# Side-chain swaps in a minibinder against ATP synthase assembly factor 1

A helix-borne phenylalanine stands out in this site, its ring meeting two helices of a 64-residue minibinder. It belongs to the target, ATP synthase mitochondrial F1 complex assembly factor 1 from Diacronema lutheri.

Target sequence: MAALLRSRCAGVLLCRPLVALGGLTAARRASSAHALALGYVRKLDDIVKVELLEREPATAVKRIWEDFHANTADQSCGVAIEAKQNELLLARLAESPMFIAPVRRGDGFFVLAMQAKERSLCFTFLEDFKKSPETAVPWLFATVYDDLVPSKGVALLRADFMPKLLSKQEAAEVLGAVLTMYTSDKYDRIWIFNHAPKYFKVDEYLAQAGCSLPDRPAGAQ

Starting binder: MTKKERRKARKKAAKRALKRFEILVSGGNVDEEELIKRAETLAEILEQFDELDENGNAERYIIL

Predicted starting complex, target first:
Amino acid sequence: MAALLRSRCAGVLLCRPLVALGGLTAARRASSAHALALGYVRKLDDIVKVELLEREPATAVKRIWEDFHANTADQSCGVAIEAKQNELLLARLAESPMFIAPVRRGDGFFVLAMQAKERSLCFTFLEDFKKSPETAVPWLFATVYDDLVPSKGVALLRADFMPKLLSKQEAAEVLGAVLTMYTSDKYDRIWIFNHAPKYFKVDEYLAQAGCSLPDRPAGAQ
Amino acid sequence: MTKKERRKARKKAAKRALKRFEILVSGGNVDEEELIKRAETLAEILEQFDELDENGNAERYIIL
């Protein structure tokens, strides 16, 4: 199973063989770290054989998608969600397209800045964005595929990430946290970030996310 | 560079970055008024991170 899936990853990732055959080196040089530069909005057919997924029941589609990303994809992660959750997610992304995502690492953390448009979410390193917003490159790029919502009631999410900058576990946690926050009562904080930013307190949010800042010296309140 | 000058420069650069992203993703219409609002929001948030840096907290959230 695992060896077949890894062999299938080479074949499946190149399931558009005309591109692989005619532009194999270019497709391989176009890592997920460069997704924005090389067609960041890939069609679902470019990733999997959608016709084969259409033959499966919804529960199997979810399992196939999540198992593929968990077991064989080194530079991406994926999750499947129900159509109702997807509808809420897309509506709230349209209403509030910006947020920040802290990532714990070792004894500290760092922050990714998120922006969304349509079905795409782009995450950049906050310190790069602080220095030069116009040159900050994406560390993680997520796409919502709702191609199978009409037939299966399932939407498929995939995040491509730069493996030198984020681990797969970190990328999966970012994707999961954003999904949870946009589809729960925690969305109120995202709304404040987008529409009343003067009332959004970064330090309070970071503390609630488990990214506590050190105590200040006495008298520093 | 002063805080006021930094914020103004950030708003301009943020607007260009947001516009670039929208063009790349949608290839279509860009709402300039919305981009200005988003750039202002990002500048406000980045200013809060500047305050954290000034209070000696930067080492906790910059690990790379």

All structures and binding effects here are computed, not measured. Each step applies one or more swaps to the parent, the best binder so far.

## 1. Q48A

Q48A is flagged for a predicted loss of affinity. In binder helix 2, Gln48 hydrogen-bonds to the backbone of target Phe200 and Val202 and rests against Val202. Alanine only grazes Val202 and has no amide to make those bonds, which probably explains the loss. Gln48 stays.

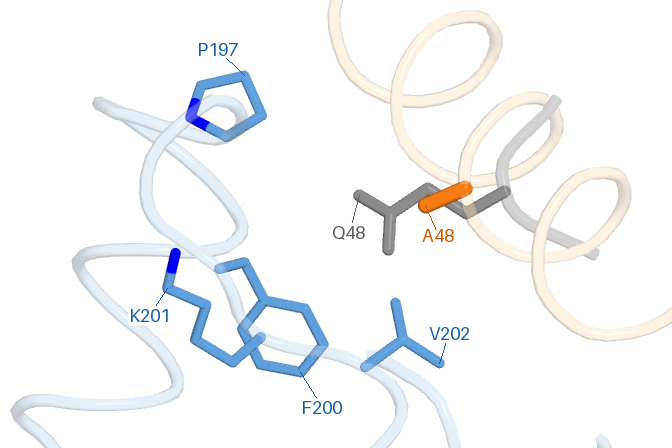
Q48A beside target Phe200 and Val202, with the old side chain gray, the new one orange and target residues blue. The close-ups each come from a single predicted structure, whose polar contacts are dashed; the description keeps to bonds found in a majority of the models.

## 2. F21T

In this model, F21T appears to leave the binder worse at binding the target. Phe21, in helix 1, lies across target Gln115, Ala116, Lys117 and Cys122. Threonine hydrogen-bonds to Gln115 and still touches Cys122, but gives up the others. The new bond seems a poor trade for the ring's broad coverage, and the swap is dropped.

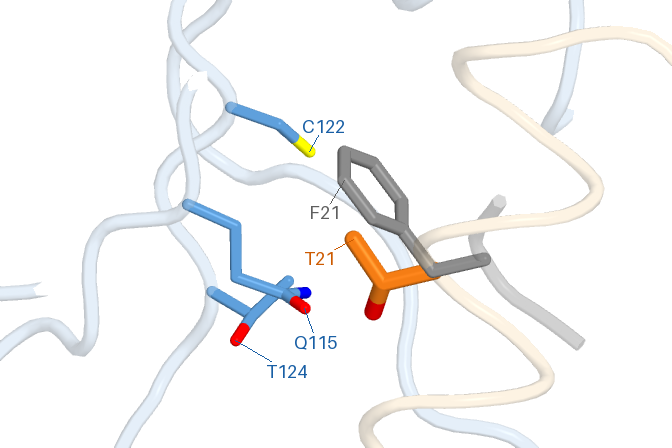
F21T near target Gln115, Cys122 and Thr124, with the old binder laid onto the new pose.

## 3. R20Y+V25M+N57V

The predicted effect of R20Y+V25M+N57V on affinity is detrimental. In helix 1, Tyr20 loses arginine's hydrogen bond to the backbone of target Glu134, and Met25 keeps target Lys117 but loses Ser120. In helix 3, Val57 adds target Phe109 and Pro214 to the existing Leu213 contact. The helix 1 losses may outweigh that gain, though no swap is isolated. The parent stands.

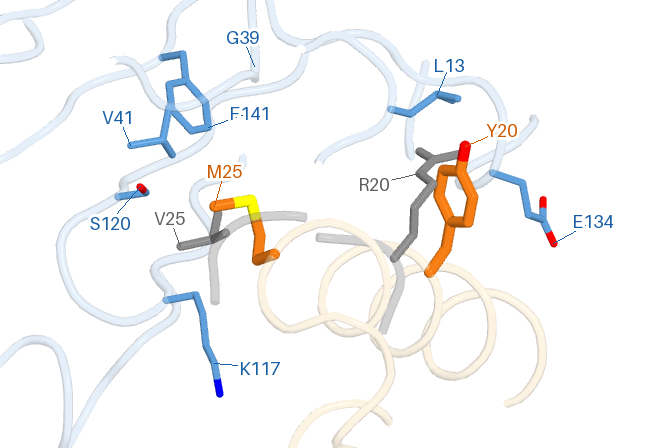
V25M and R20Y with target Lys117, Ser120, Glu134 and Phe141.

## 4. F21M

Variant F21M is predicted to be affinity-lowering. Methionine keeps target Gln115 and Cys122 and reaches Thr124 and Phe129, but loses Ala116 and Lys117. As with threonine, binder Glu22 also stops packing against target Lys117. Hydrophobic character alone seems insufficient here, so the flat, rigid Phe21 stays.

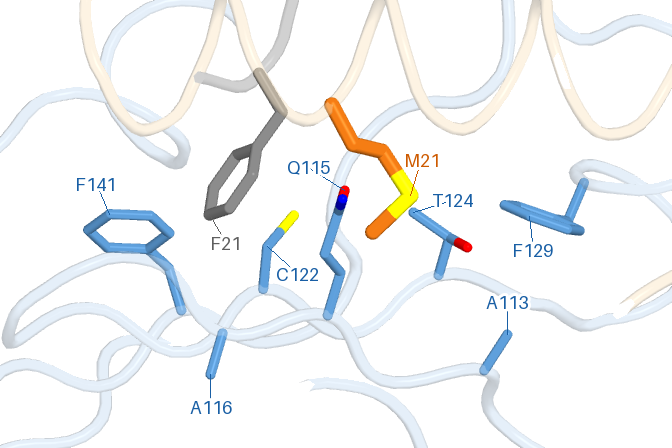
F21M among target Gln115, Cys122, Thr124 and Phe129.

## 5. A13N+A14R+R20L

A13N+A14R+R20L greatly weakens predicted binding to the target. In the parent's helix 1, Ala13 touches target Pro133, Ala14 touches target Phe129, and Arg20 bonds to the backbone of target Glu134. The variant cannot be placed reliably, so its contacts are unknown. Larger polar residues may crowd the close approach that alanines allow, and leucine cannot supply arginine's hydrogen bond. None can be blamed alone, and all are discarded.

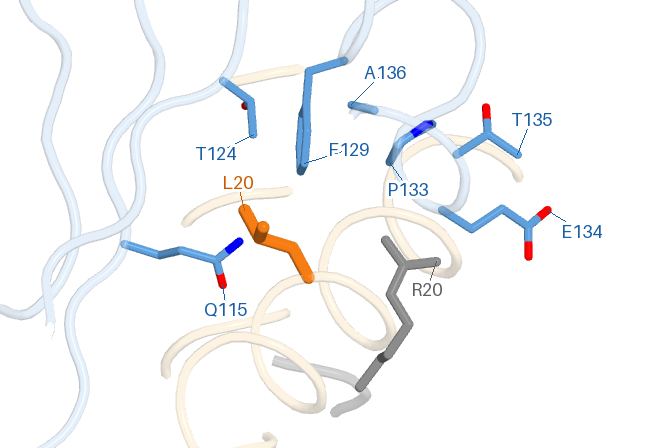
R20L near target Pro133 and Glu134, with the variant laid onto the earlier design's pose.

## 6. N57F

Basically, N57F pushes predicted binding upward. Asn57, in helix 3, meets only Leu213 of a target loop, whereas phenylalanine also reaches Pro214 and Arg216. An aromatic face suits both proline's ring and arginine's long side chain, so wider packing is the likely benefit. Phe57 joins the parent.

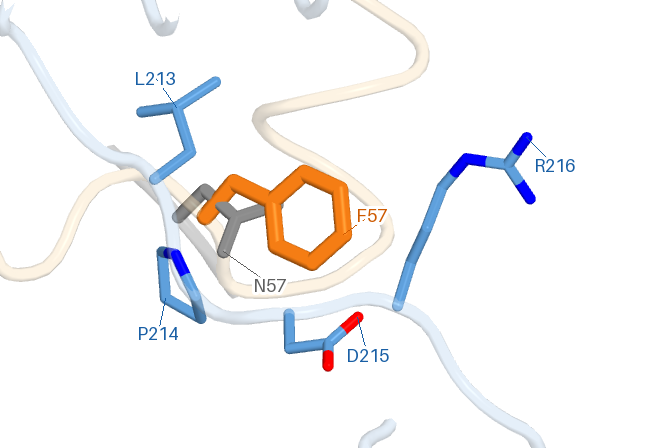
N57F beside target Leu213, Pro214 and Arg216.

## 7. S26K

S26K is flagged for a large predicted loss of affinity. Ser26, in helix 1, only brushes target Lys117 and Glu118, and lysine only brushes Glu118. These contacts do not explain so large a drop, although repulsion from Lys117 is conceivable. Ser26 stays.

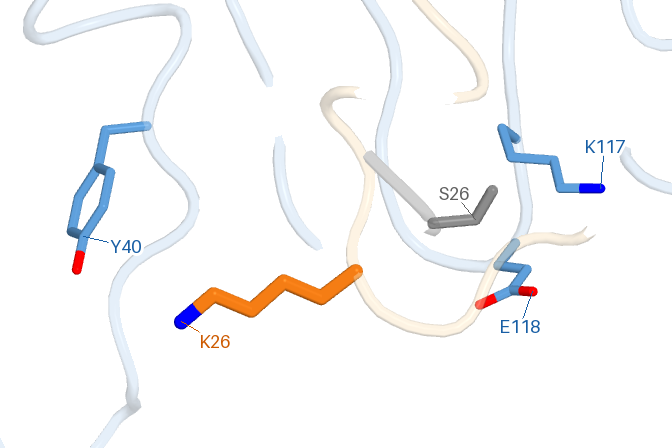
S26K near target Tyr40, Lys117 and Glu118.

## 8. T41V

In this model, T41V appears to make the binder better at binding the target. Thr41, in helix 2, touches target Met98, Asn194 and Pro197, while valine sits against Phe193 and Asn194. Replacing a hydroxyl with a methyl preserves the branched shape and plausibly suits this largely nonpolar patch. Farther away, binder Arg20 shifts its hydrogen bonding from the backbone of target Glu134 to that of Pro133 and Ala136. Val41 is carried forward.

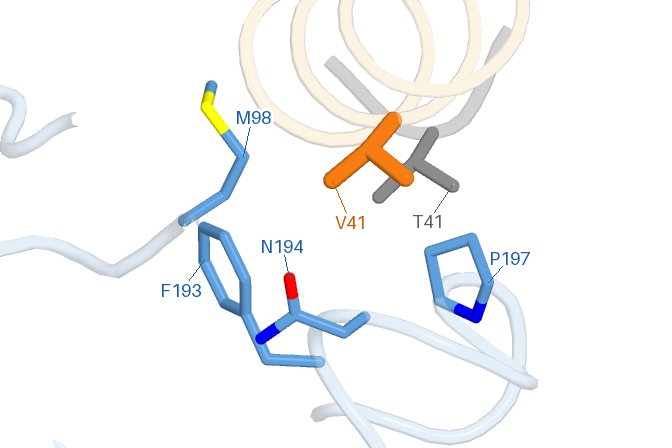
T41V among target Met98, Phe193, Asn194 and Pro197.

## 9. I62K

No effect on affinity is expected from I62K. Ile62, in the binder's closing loop, hardly reaches target Phe109 and Glu127. Lys62 forms a salt bridge with Glu127 and a backbone-to-backbone hydrogen bond with Phe109, but also approaches target Lys130 and Lys131. Attraction and repulsion may cancel. The parent is unchanged.

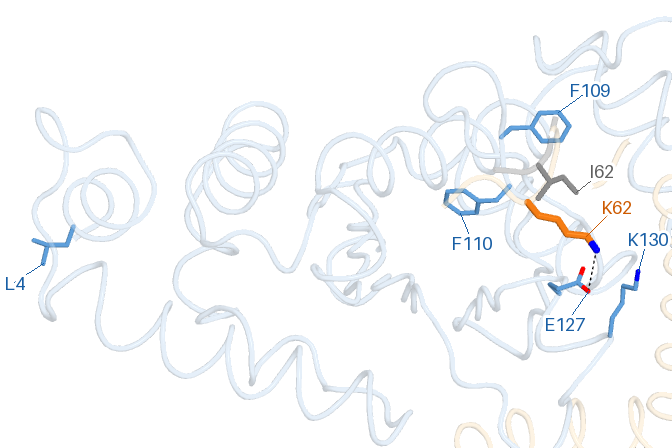
I62K with target Phe109, Glu127 and Lys130.

## 10. L18F+L24E+I62K

Variant L18F+L24E+I62K is predicted to be affinity-enhancing. In helix 1, Phe18 keeps leucine's contacts with target Met98 and Gln115 and adds Phe129. Glu24 makes no lasting contact, where leucine skimmed target Leu38 and Gly39. Lys62 again pairs with target Glu127 and Phe109, and binder Arg20 returns to target Glu134.

Since I62K alone looks neutral, ring-to-ring packing by Phe18 is a plausible cause, but a role for Glu24 or the combination cannot be excluded. All three swaps enter the parent.

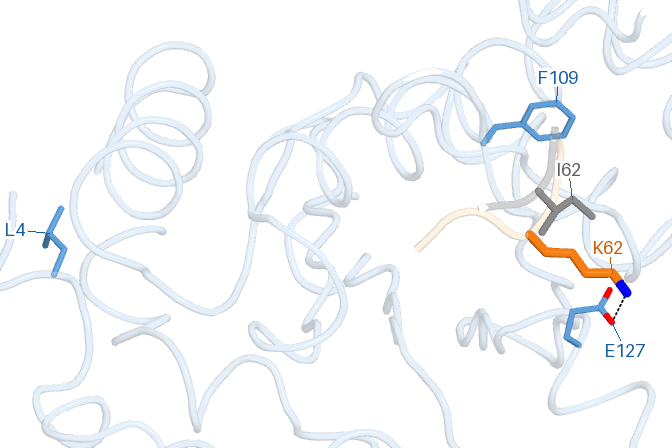
I62K with target Leu4, Phe109 and Glu127.

## 11. L42M

L42M leaves predicted binding essentially unchanged. Leu42, in helix 2, leans on target Phe129, and methionine adds Met98. Meanwhile binder Ala14 and Leu46 gain contact with Phe129 as Ala17 loses it, suggesting that packing is merely redistributed. Leu42 stays.

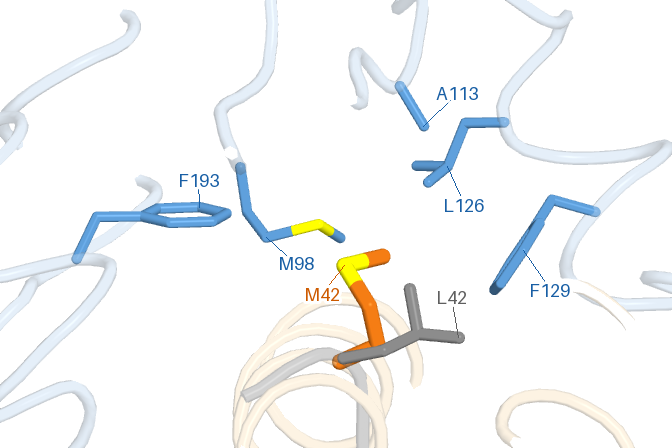
L42M among target Met98, Phe129 and Phe193.

## 12. I36A

Basically, I36A moves predicted binding neither up nor down. At this helix 2 position, neither isoleucine nor alanine holds a contact with the target, so trimming the side chain probably costs the interface nothing. The swap is not kept.

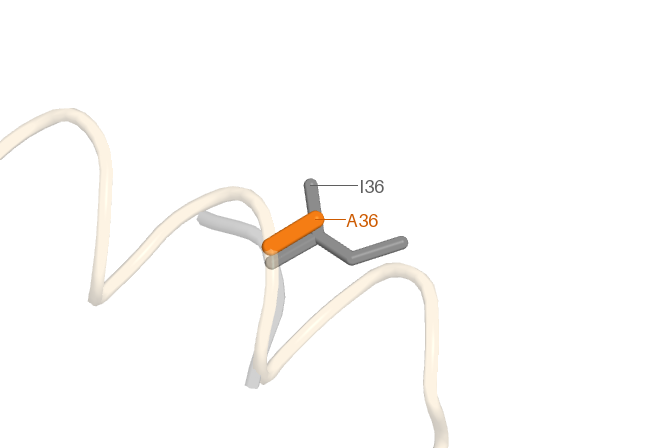
I36A, with no target residue close enough to draw.

## 13. A9E

A9E is flagged as a predicted no-op for affinity. Position 9, in helix 1, engages the target with neither side chain, and the added charge presumably faces solvent. The parent keeps Ala9.

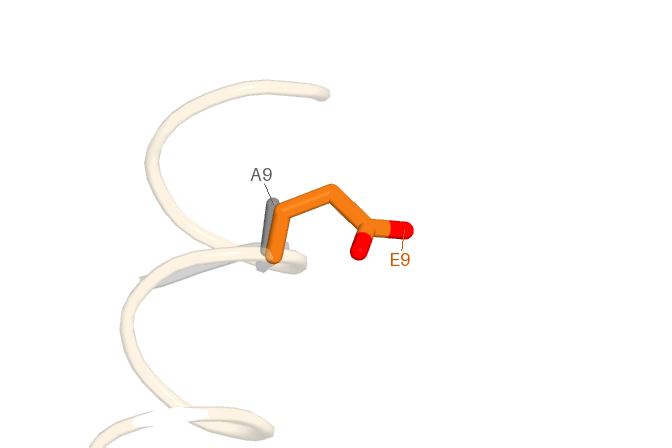
A9E, with no target residue within drawing range.

## 14. L42W

In this model, L42W appears to leave the binder no better or worse at binding. Tryptophan keeps target Phe129 and extends to Met98, Ile100, Ala113 and Phe193. However, binder Phe18 loses target Met98, and binder Ala17 loses Phe129. The large ring seems to fit at its neighbours' expense, and it is not adopted.

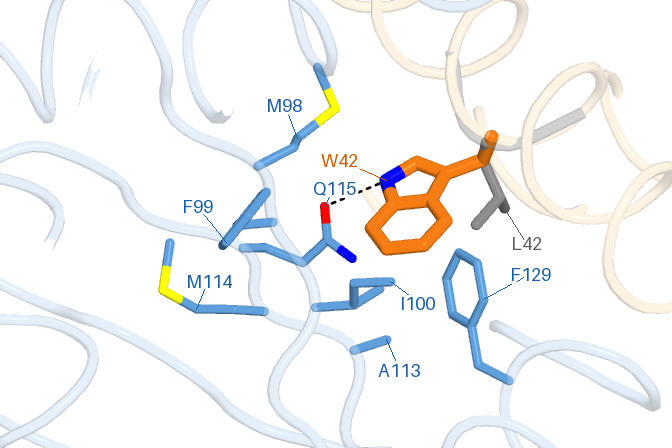
L42W among target Met98, Ile100, Ala113 and Phe129.

## 15. K15F+I36A+L42M

No effect on affinity is expected from K15F+I36A+L42M. Binder positions 15 (helix 1) and 36 lack stable target contacts before and after. Met42 touches target Met98, Phe129 and Phe193, while binder Val41 loses Met98. The result agrees with the separate I36A and L42M steps, and the parent stands.

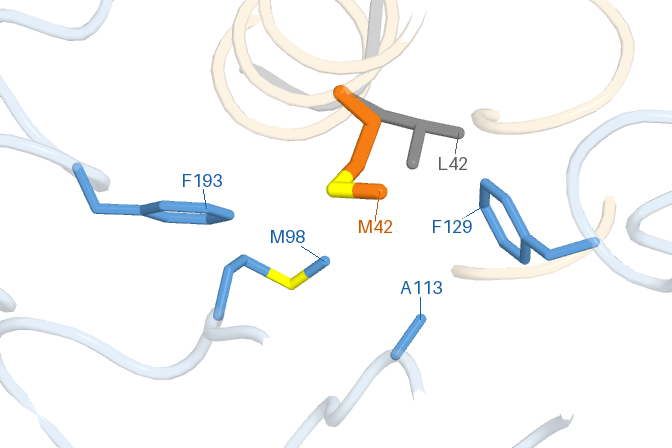
L42M with target Met98, Ala113, Phe129 and Phe193.

## The resulting design

The best design carries L18F+L24E+T41V+N57F+I62K. It is predicted to bind far better than the start, and its interface is modelled with confidence.

Final binder: MTKKERRKARKKAAKRAFKRFEIEVSGGNVDEEELIKRAEVLAEILEQFDELDENGFAERYKIL

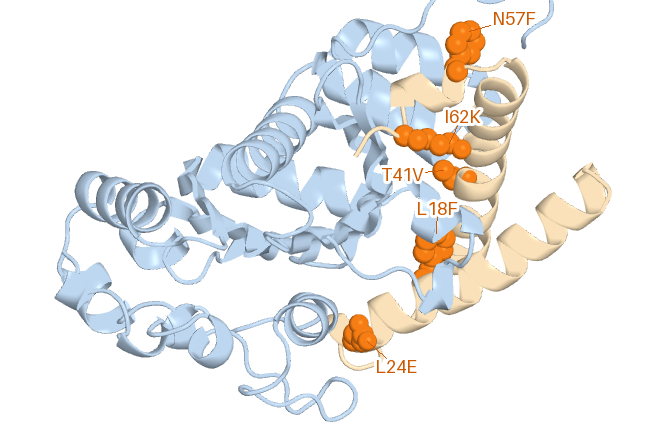
The final complex, with the target pale blue, the binder pale orange and side chains that differ from the start as orange spheres.

## What this target wants

The predictions favor aromatic rings at binder position 21, across target Gln115 to Lys117, and at 57, along the target's Leu213 loop. Phe18 against target Phe129 may help too, though it is tested only in combination. Position 41 prefers valine to threonine beside target Phe193, and position 48 favors glutamine's bonds to the target backbone. Binder Ile45, Phe49 and Leu64 supply further hydrophobic contacts, and Asp50 and Asp53 pair with target Lys130, but none of these is varied.

The predictions disfavor replacing Phe21 with threonine or methionine, trimming Gln48, and placing lysine at 26. Keeping Ala13, Ala14, Arg20 and Val25 looks prudent, on evidence from combined swaps only. Extra bulk at 42, lysine alone at 62, and the swaps away from the interface at 9, 15 and 36 bring no expected gain.